Shaping a nanobody against an acyl carrier protein phosphodiesterase

An arginine on a helix of the target, the acyl carrier protein phosphodiesterase from Alteromonadaceae, lay where the first and second binding loops of a nanobody, CDR1 and CDR2, came together. The rest of the site mixed further arginines with aspartates and a patch of nonpolar side chains.

Target sequence: MNYLAHIHLAHITDTSMLGNFFGDFVKGSDLSHLNDEHQLGIQLHRRIDSYTDSHAQVKALRALFPKSIRRMSGIVIDIYFDHLLCANWAQFTDRELDKLLGHFYAEVEQYPHSISERFQQVREGLLTHRWLSDYQYAESCERSFLQIERRLGHRVLFANEAIEFIQHNEQELQSSFLAFYPELIEFSHAKVEELVHKQSRI

Starting nanobody: EVQLVESGGGLVQAGGSLRLSCAASGFDVDEYAMGWYRQAPGKQRVVVASIFADIPINYPDSVKGRFTISRDNAKNTVYLQMNSLKPEDTAVYYCAKLSGLSESATHWGQGTQVTVSS

Predicted structure:
Amino acid sequence: MNYLAHIHLAHITDTSMLGNFFGDFVKGSDLSHLNDEHQLGIQLHRRIDSYTDSHAQVKALRALFPKSIRRMSGIVIDIYFDHLLCANWAQFTDRELDKLLGHFYAEVEQYPHSISERFQQVREGLLTHRWLSDYQYAESCERSFLQIERRLGHRVLFANEAIEFIQHNEQELQSSFLAFYPELIEFSHAKVEELVHKQSRI
Amino acid sequence: EVQLVESGGGLVQAGGSLRLSCAASGFDVDEYAMGWYRQAPGKQRVVVASIFADIPINYPDSVKGRFTISRDNAKNTVYLQMNSLKPEDTAVYYCAKLSGLSESATHWGQGTQVTVSS
Repeated sequence: MNYLAHIHLAHITDTSMLGNFFGDFVKGSDLSHLNDEHQLGIQLHRRIDSYTDSHAQVKALRALFPKSIRRMSGIVIDIYFDHLLCANWAQFTDRELDKLLGHFYAEVEQYPHSISERFQQVREGLLTHRWLSDYQYAESCERSFLQIERRLGHRVLFANEAIEFIQHNEQELQSSFLAFYPELIEFSHAKVEELVHKQSRI
Repeated sequence: EVQLVESGGGLVQAGGSLRLSCAASGFDVDEYAMGWYRQAPGKQRVVVASIFADIPINYPDSVKGRFTISRDNAKNTVYLQMNSLKPEDTAVYYCAKLSGLSESATHWGQGTQVTVSS
């Protein structure tokens, strides 16, 4: 899943939004520089990503992609699912999007440590432009795809074909998201109970 | 079922070279970021190389210029070429399947031991 989905899943499972966000930047098993709450958030983030990658709905969507960009299908789905989450926000939470993001930005701003060089770059852009709410608009996905093309040194070009795929498959993408995301929510709740139990040694 | 099987570890003298292999099954290595990690005795597991779409994404300074990650899609296999090995490179080396470009490891191999003698 992409940034917004991890923040949302952290909120509804009562786990650290900042900890879940760190899952995109903290690598390996060395979590000793982080508190228990952030470690739990990273662990949940990794389980969510593993569950998503193996889910039948997600696998079926990846198989629909043109062969020329199928290597990018997971990234395209993850980003577009953040848009679909915004478009269906009221169905999945009682909290207003802008209020939830305001609390998340405050947590990011107050965190005093560098996690990685990439974290610092994303943090600067995030706090300056507050772009997570831009996923309400499908056109924000194009900007994200172009940013990824630049990050890959323009050696993998996929953005135009990804936009065309999305435009031709909107109904399938939406129906697959609406079938998938409730199951991911249920998985996330069950996984938090398991992870909390391990921390408490019960 | 996702499976990752590392091979090519062993004992080597300082200054020597080894090539590690990670045979993957249950997924296509072209569709995911893949990584090599290592765990020295008493230490945590840390990244030493990662790759996506034949583009190396990450090398920490401790291995940059000495280690090279690559893949062979026809064999569904990822490689780590390790040159100019030092005793501090002694560790268990793990292959990992990563989620997206964030390099969040979702699956691990069982590891292969690399021992560098002085």

All structures were predicted, and effects on binding were computed from their interfaces rather than measured. Numbering runs sequentially along each chain, without an antibody scheme.

That arginine, target Arg71, formed a salt bridge with binder Asp30 and also touched binder Glu31 and Ala53. In CDR3, binder Leu101 rested on the nonpolar patch, while the framework met the target loop around Ser29. Each variant was made by swapping binder residues in the reference, the best design so far, which at first was the starting nanobody.

Variant 1 swapped Tyr32 to Arg in CDR1 and Ala105 to His in CDR3. The tyrosine had rested against target Asp53 and Arg62, and the alanine had grazed target Arg46. Computed binding went down. The histidine packed against target Arg46, and the new arginine paired with target Asp53 but sat near target Arg62, which lost its salt bridge to binder Glu31. Repulsion between the arginines may have outweighed the gains, though neither swap was tested alone.

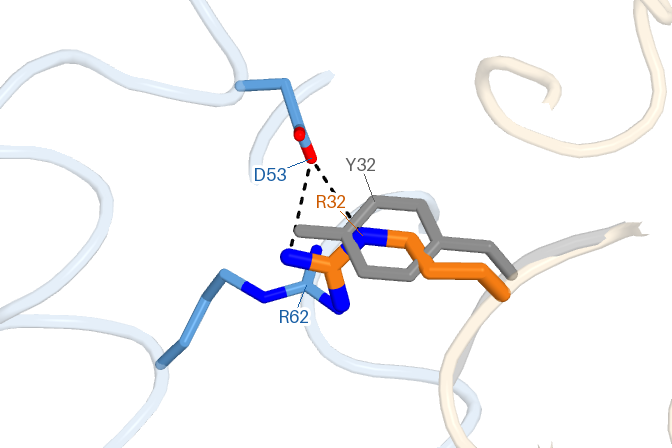
Tyr32 to Arg, with the old side chain in gray, the new one in orange, and target Asp53 and Arg62 in blue. Dashes in these pictures mark polar contacts in a single prediction; a bond that most other predictions lack is treated as absent in the text.

Variant 2 changed Ala53 to Glu in CDR2, where the alanine had lain against target Arg71. The swap was computed to be strongly unfavorable. No reliable binding pose emerged, so there were no new contacts to interpret. An acid beside an arginine looks attractive, but there may have been room for little more than a methyl group.

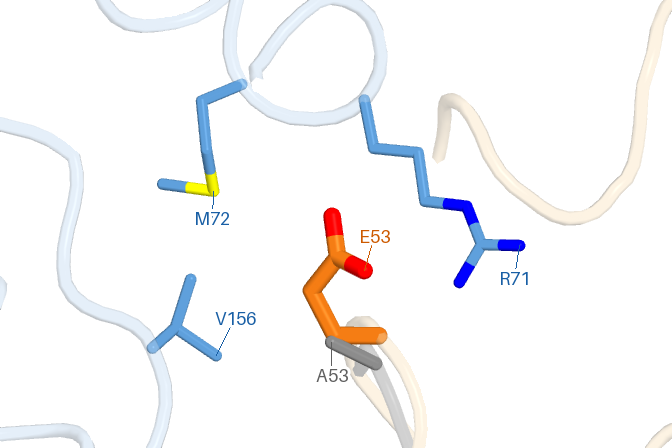
Ala53 to Glu, with target Arg71, Met72 and Val156.

Variant 3 combined Ile55 to Gln in CDR2 with Leu101 to Lys in CDR3. The isoleucine had touched target Leu152 and Arg155, and the leucine target Ile75, Arg151 and Leu152. Computed binding fell steeply, and the nanobody could not be placed with confidence. Both swaps brought polar groups to a largely nonpolar surface, where shedding water would probably be costly.

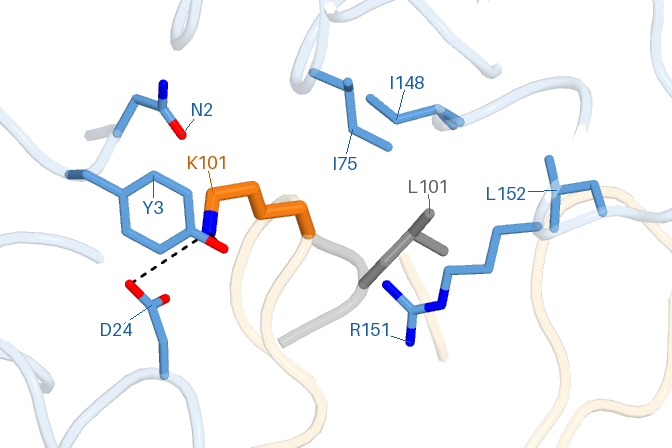
Leu101 to Lys, with target residues including Ile75, Ile148, Arg151 and Leu152.

Variant 4 swapped Glu103 to Met and Ser104 to Thr, both in CDR3. The glutamate had formed a salt bridge with target Lys27, while the serine had brushed target Gly23, His45, Arg46 and Asp49. The pair was computed to be unfavorable. Threonine hydrogen-bonded to target Asp49, but methionine hardly reached target Lys27, and neighboring loop contacts shifted. Losing the charge pair may have contributed.

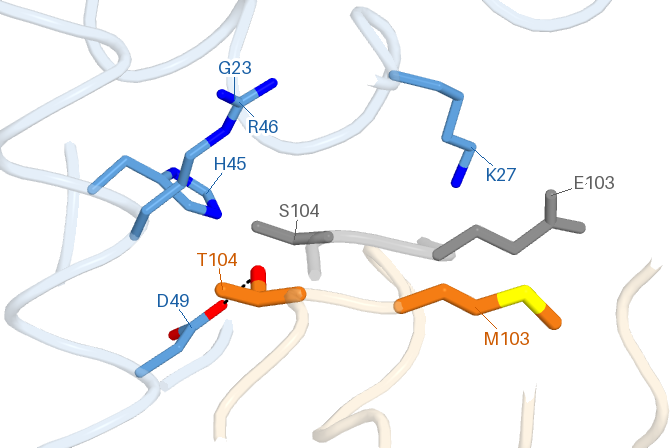
Glu103 to Met and Ser104 to Thr, with target Gly23, Lys27, His45, Arg46 and Asp49.

Variant 5 joined Glu31 to Asp in CDR1 with Ala53 to Gln. The glutamate had paired with target Arg62 and touched target Arg70, and both old residues had contacted target Arg71. Computed binding dropped sharply, leaving no trustworthy pose. As in variant 2, a longer side chain at binder position 53 suggested crowding, although the shortened acid could have shared the blame.

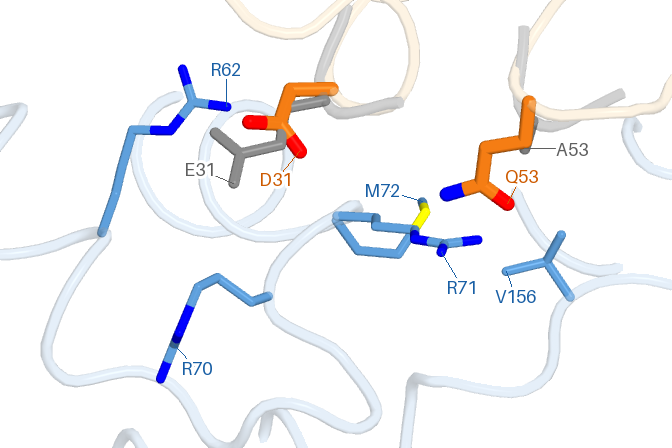
Glu31 to Asp and Ala53 to Gln, with target Arg62, Arg70, Arg71, Met72 and Val156.

Variant 6 changed Ser102 to Gly in CDR3, where the serine had leaned on target Asp24. Computed binding went up, and this design became the reference. The glycine backbone hydrogen-bonded to target Lys27. Binder Glu103 moved its salt bridge from that lysine to target Arg151, which lost its hydrogen bond to the backbone of binder Leu101. Glycine allows backbone angles that other residues resist, and probably let the loop settle more comfortably.

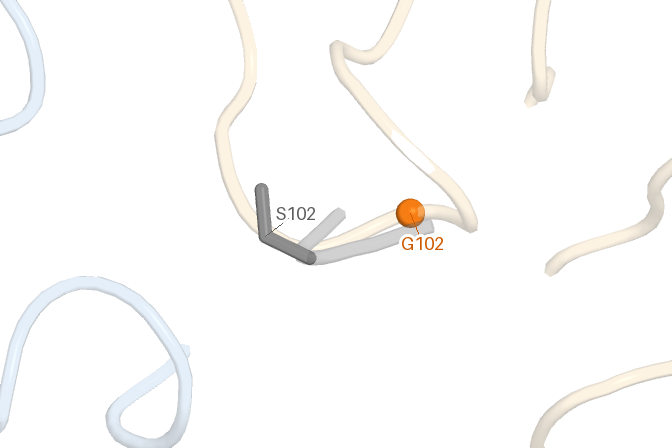
Ser102 to Gly, with the old binder overlaid on the new pose and no target residue near enough to draw.

Variant 7 swapped Glu31 to Gly and Ile55 to Tyr. In the new reference, the glutamate had touched target Arg70 and hydrogen-bonded through its backbone to target Arg62, while the isoleucine had lain on target Leu152 and Arg155. Computed binding declined. Glycine kept only faint contacts, and tyrosine left target Leu152 for Val156 while hydrogen-bonding to the backbone of target Arg155. Lost packing at either position could have been responsible.

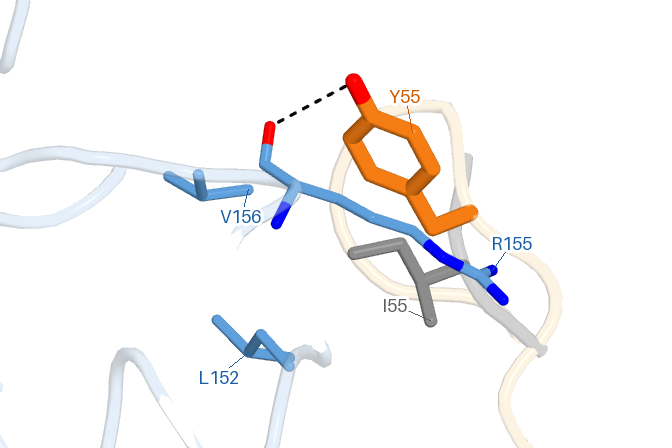
Ile55 to Tyr, with target Leu152, Arg155 and Val156.

Variant 8 paired Asp30 to Glu in CDR1 with Gly102 to Ile. The aspartate had held the salt bridge to target Arg71, and the glycine the backbone bond to target Lys27. Together they were computed to be highly unfavorable. Both interactions disappeared, as did some framework hydrogen bonds to target Ser29. The longer acid may have fitted poorly, and a branched residue may have blocked the loop shape that glycine allowed.

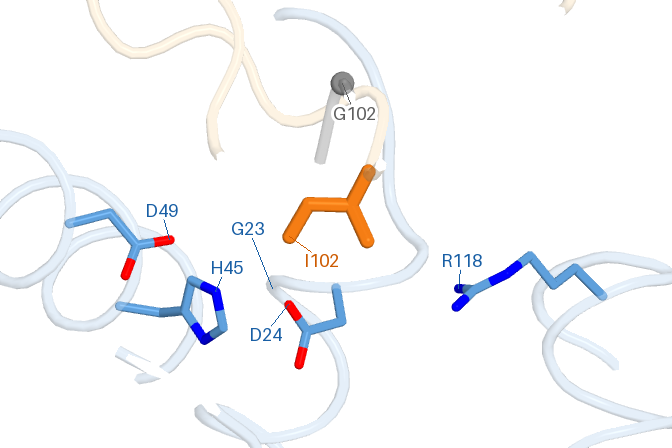
Gly102 to Ile, with target Gly23, Asp24, His45, Asp49 and Arg118.

Variant 9 changed Leu101 to Glu, replacing a side chain that had nestled against target Ile75, Arg151 and Leu152. Computed binding went far down. The glutamate gained a salt bridge to target Arg151, but lost target Leu152 and lay against target Ile75 and Ile148. Placing a charge among those hydrocarbons probably cost more than the bridge returned, which also fitted the lysine in variant 3.

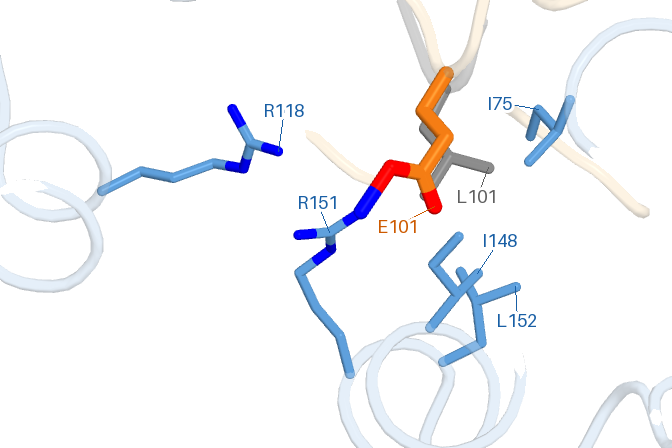
Leu101 to Glu, with target Ile75, Arg118, Ile148, Arg151 and Leu152.

Variant 10 combined Tyr32 to Val with Asn58 to Trp in CDR2. The tyrosine had contacted target Asp53 and hydrogen-bonded to target Arg62, while the asparagine had skimmed target Lys27. This combination was computed to be unfavorable. Tryptophan added no firm contact, valine scarcely reached target Arg62, and binder Asp30 let go of target Arg71. Valine was probably too short to stand in for the ring.

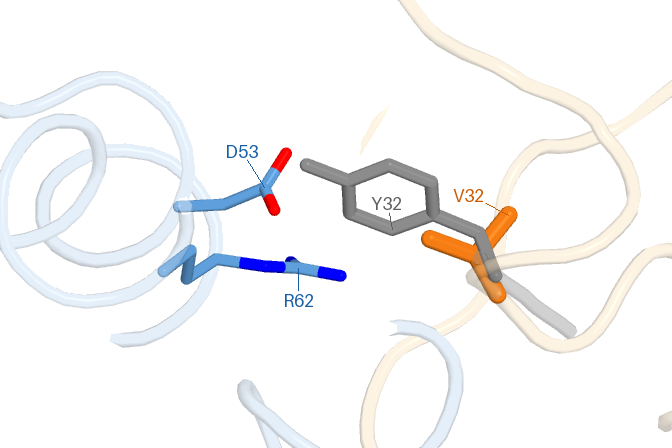
Tyr32 to Val, with target Asp53 and Arg62.

Variant 11 swapped Gly100 to Asp and Gly102 to Ser in CDR3. The former had lightly touched target Ile75, and the latter had bonded to target Lys27. Computed binding fell a long way. Serine kept that backbone bond, but the aspartate pressed against target Ile75 close to target Asp24 and Asp78. Repulsion among the acids likely added to the cost of undoing variant 6.

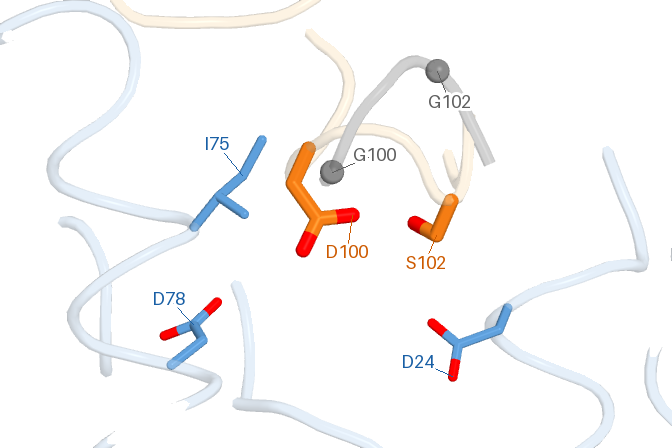
Gly100 to Asp and Gly102 to Ser, with the old binder overlaid on the new pose beside target Asp24, Ile75 and Asp78.

Variant 12 changed Lys97 to Tyr and Ser104 to Asn in CDR3. The lysine had formed a salt bridge with target Asp53, and in this reference the serine had hydrogen-bonded to target Asp49. The swaps were computed to be very unfavorable. Tyrosine hydrogen-bonded to target Asp53, and asparagine to target His45 and the backbone of target Gly23. These bonds apparently did not make up for the old ones, or for contacts lost elsewhere with target Arg71 and Leu152.

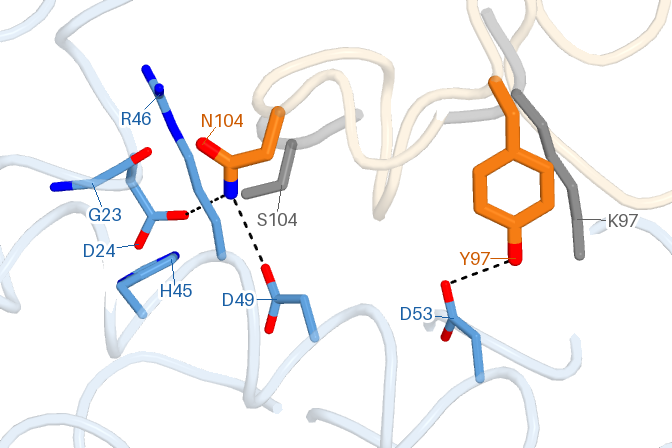
Lys97 to Tyr and Ser104 to Asn, with target residues including Gly23, His45, Asp49 and Asp53.

Variant 13 made the Ile55 to Tyr swap alone, at the contact with target Leu152 and Arg155. Computed binding went down sharply. The ring again traded target Leu152 for Val156 and a bond to the backbone of target Arg155, while binder Asp30 lost its salt bridge and the framework lost hydrogen bonds to target Ser29. Its bulk may have shifted the whole nanobody. The contacts did not clearly explain why variant 7 suffered less.

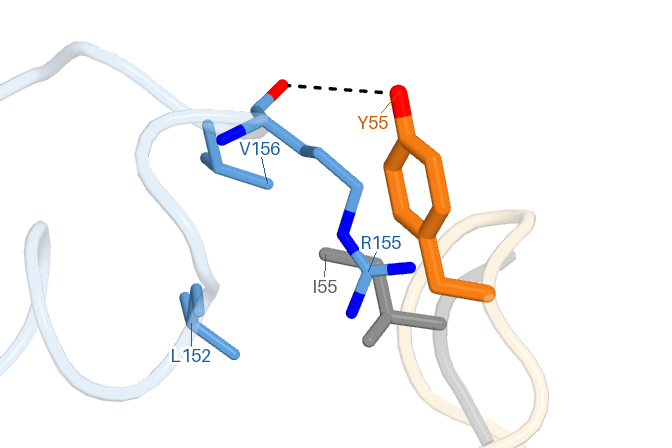
Ile55 to Tyr, shown beside target Leu152, Arg155 and Val156.

Variant 14 joined Asp30 to Pro with Phe52 to Arg in CDR2. The aspartate had paired with target Arg71, and the phenylalanine had covered target Met72, Ile75 and Leu152. A large drop in computed binding followed. Proline made only glancing contact, and arginine retained just target Ile75. New salt bridges from binder Asp54 and Glu103 did not rescue the design, perhaps because the nonpolar patch was now poorly covered.

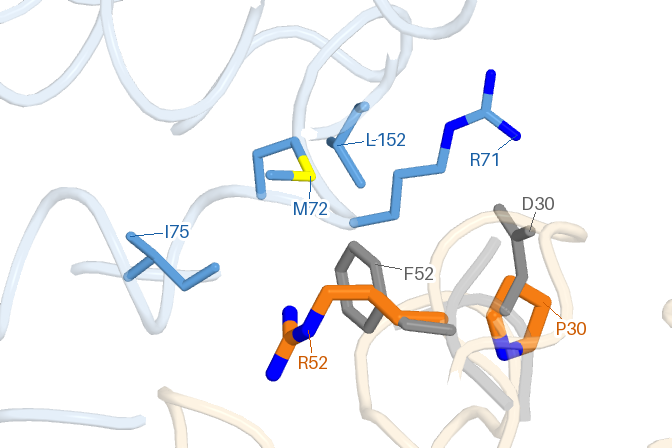
Asp30 to Pro and Phe52 to Arg, with target Arg71, Met72, Ile75 and Leu152.

Variant 15 swapped Tyr32 to Phe and Ile55 to Val. The tyrosine had lain against target Asp53 and Arg62, hydrogen-bonding to the latter, and the isoleucine against target Leu152 and Arg155. Computed binding rose, and both swaps entered the reference. Each new residue kept its packing partners, although the tyrosine's hydrogen bond was gone. The backbone of binder Asp54 bonded to target Arg155, and binder Leu101 reached target Ile148. Slightly smaller side chains may have allowed a closer fit, but neither swap could be credited alone.

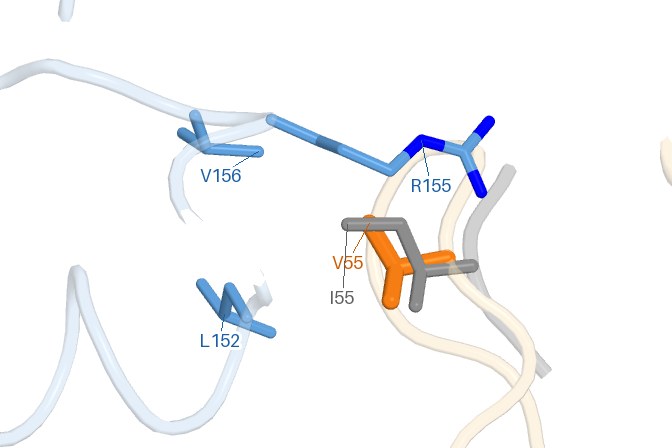
Ile55 to Val, with target Leu152, Arg155 and Val156.

Variant 16 combined Ile57 to Leu in CDR2 with Ala105 to Pro. The old residues had only grazed target Leu152 and Arg46, respectively. The pair was computed to be favorable and was carried forward. Leucine stayed at the margin, whereas proline packed against target Arg46. Binder Ser99 moved its hydrogen bond from target Asp49 to Asp53, and binder Leu101 regained its backbone bond to target Arg151, though some framework bonds to target Ser29 were lost. Proline may have steadied CDR3, but its effect was not isolated.

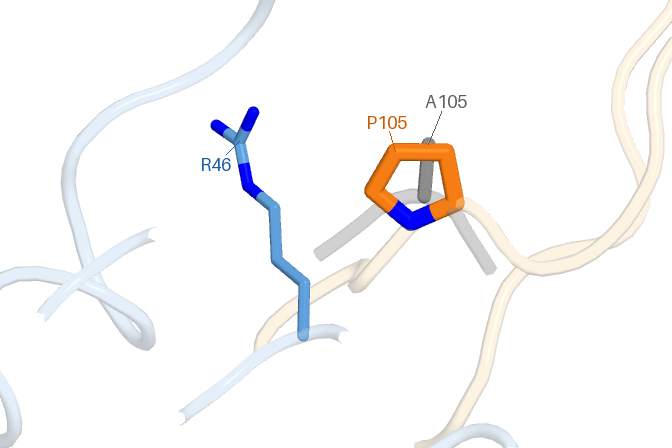
Ala105 to Pro, with target Arg46.

Variant 16 was the best design overall, with a confidently predicted interface and computed binding far above the start. It carried Tyr32 to Phe, Ile55 to Val, Ile57 to Leu, Ser102 to Gly and Ala105 to Pro.

Final nanobody: EVQLVESGGGLVQAGGSLRLSCAASGFDVDEFAMGWYRQAPGKQRVVVASIFADVPLNYPDSVKGRFTISRDNAKNTVYLQMNSLKPEDTAVYYCAKLSGLGESPTHWGQGTQVTVSS

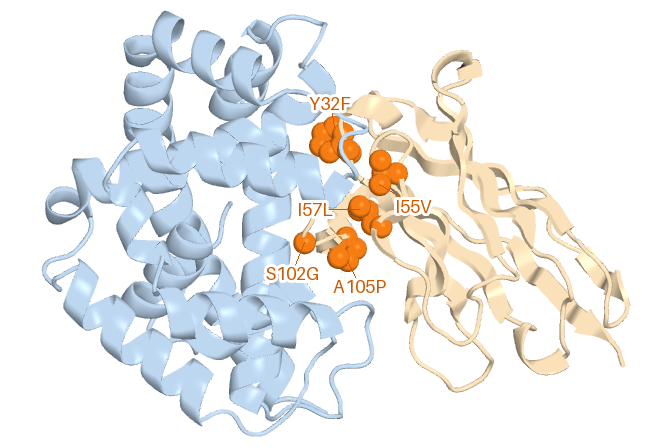
The whole final complex, with the target in pale blue, the binder in pale orange, and side chains that differ from the start as orange spheres.

The predictions favored a binder that covered target Met72, Ile75, Ile148 and Leu152 with nonpolar side chains, supplied by Phe52, Leu101 and a compact Val55. Beside target Arg71, they favored a short acid at binder position 30 and a small residue at 53, with an aromatic ring at 32 lying against target Asp53 and Arg62. In CDR3, Gly102 was the only gain traced to a single swap. The best design also set small hydroxyl residues at 99 and 104 against target Asp53 and Asp49, and proline at 105 against target Arg46, while its framework held the target loop around Ser29.

The predictions argued against charges on the nonpolar patch, tyrosine at binder position 55 and long side chains at 53. With less certainty, because the swaps came in pairs, they also disfavored bulk at 102, an acid at 100 and a positive charge at 32. On this target, an added salt bridge or hydrogen bond was generally computed to be a poor trade for well-fitted nonpolar packing.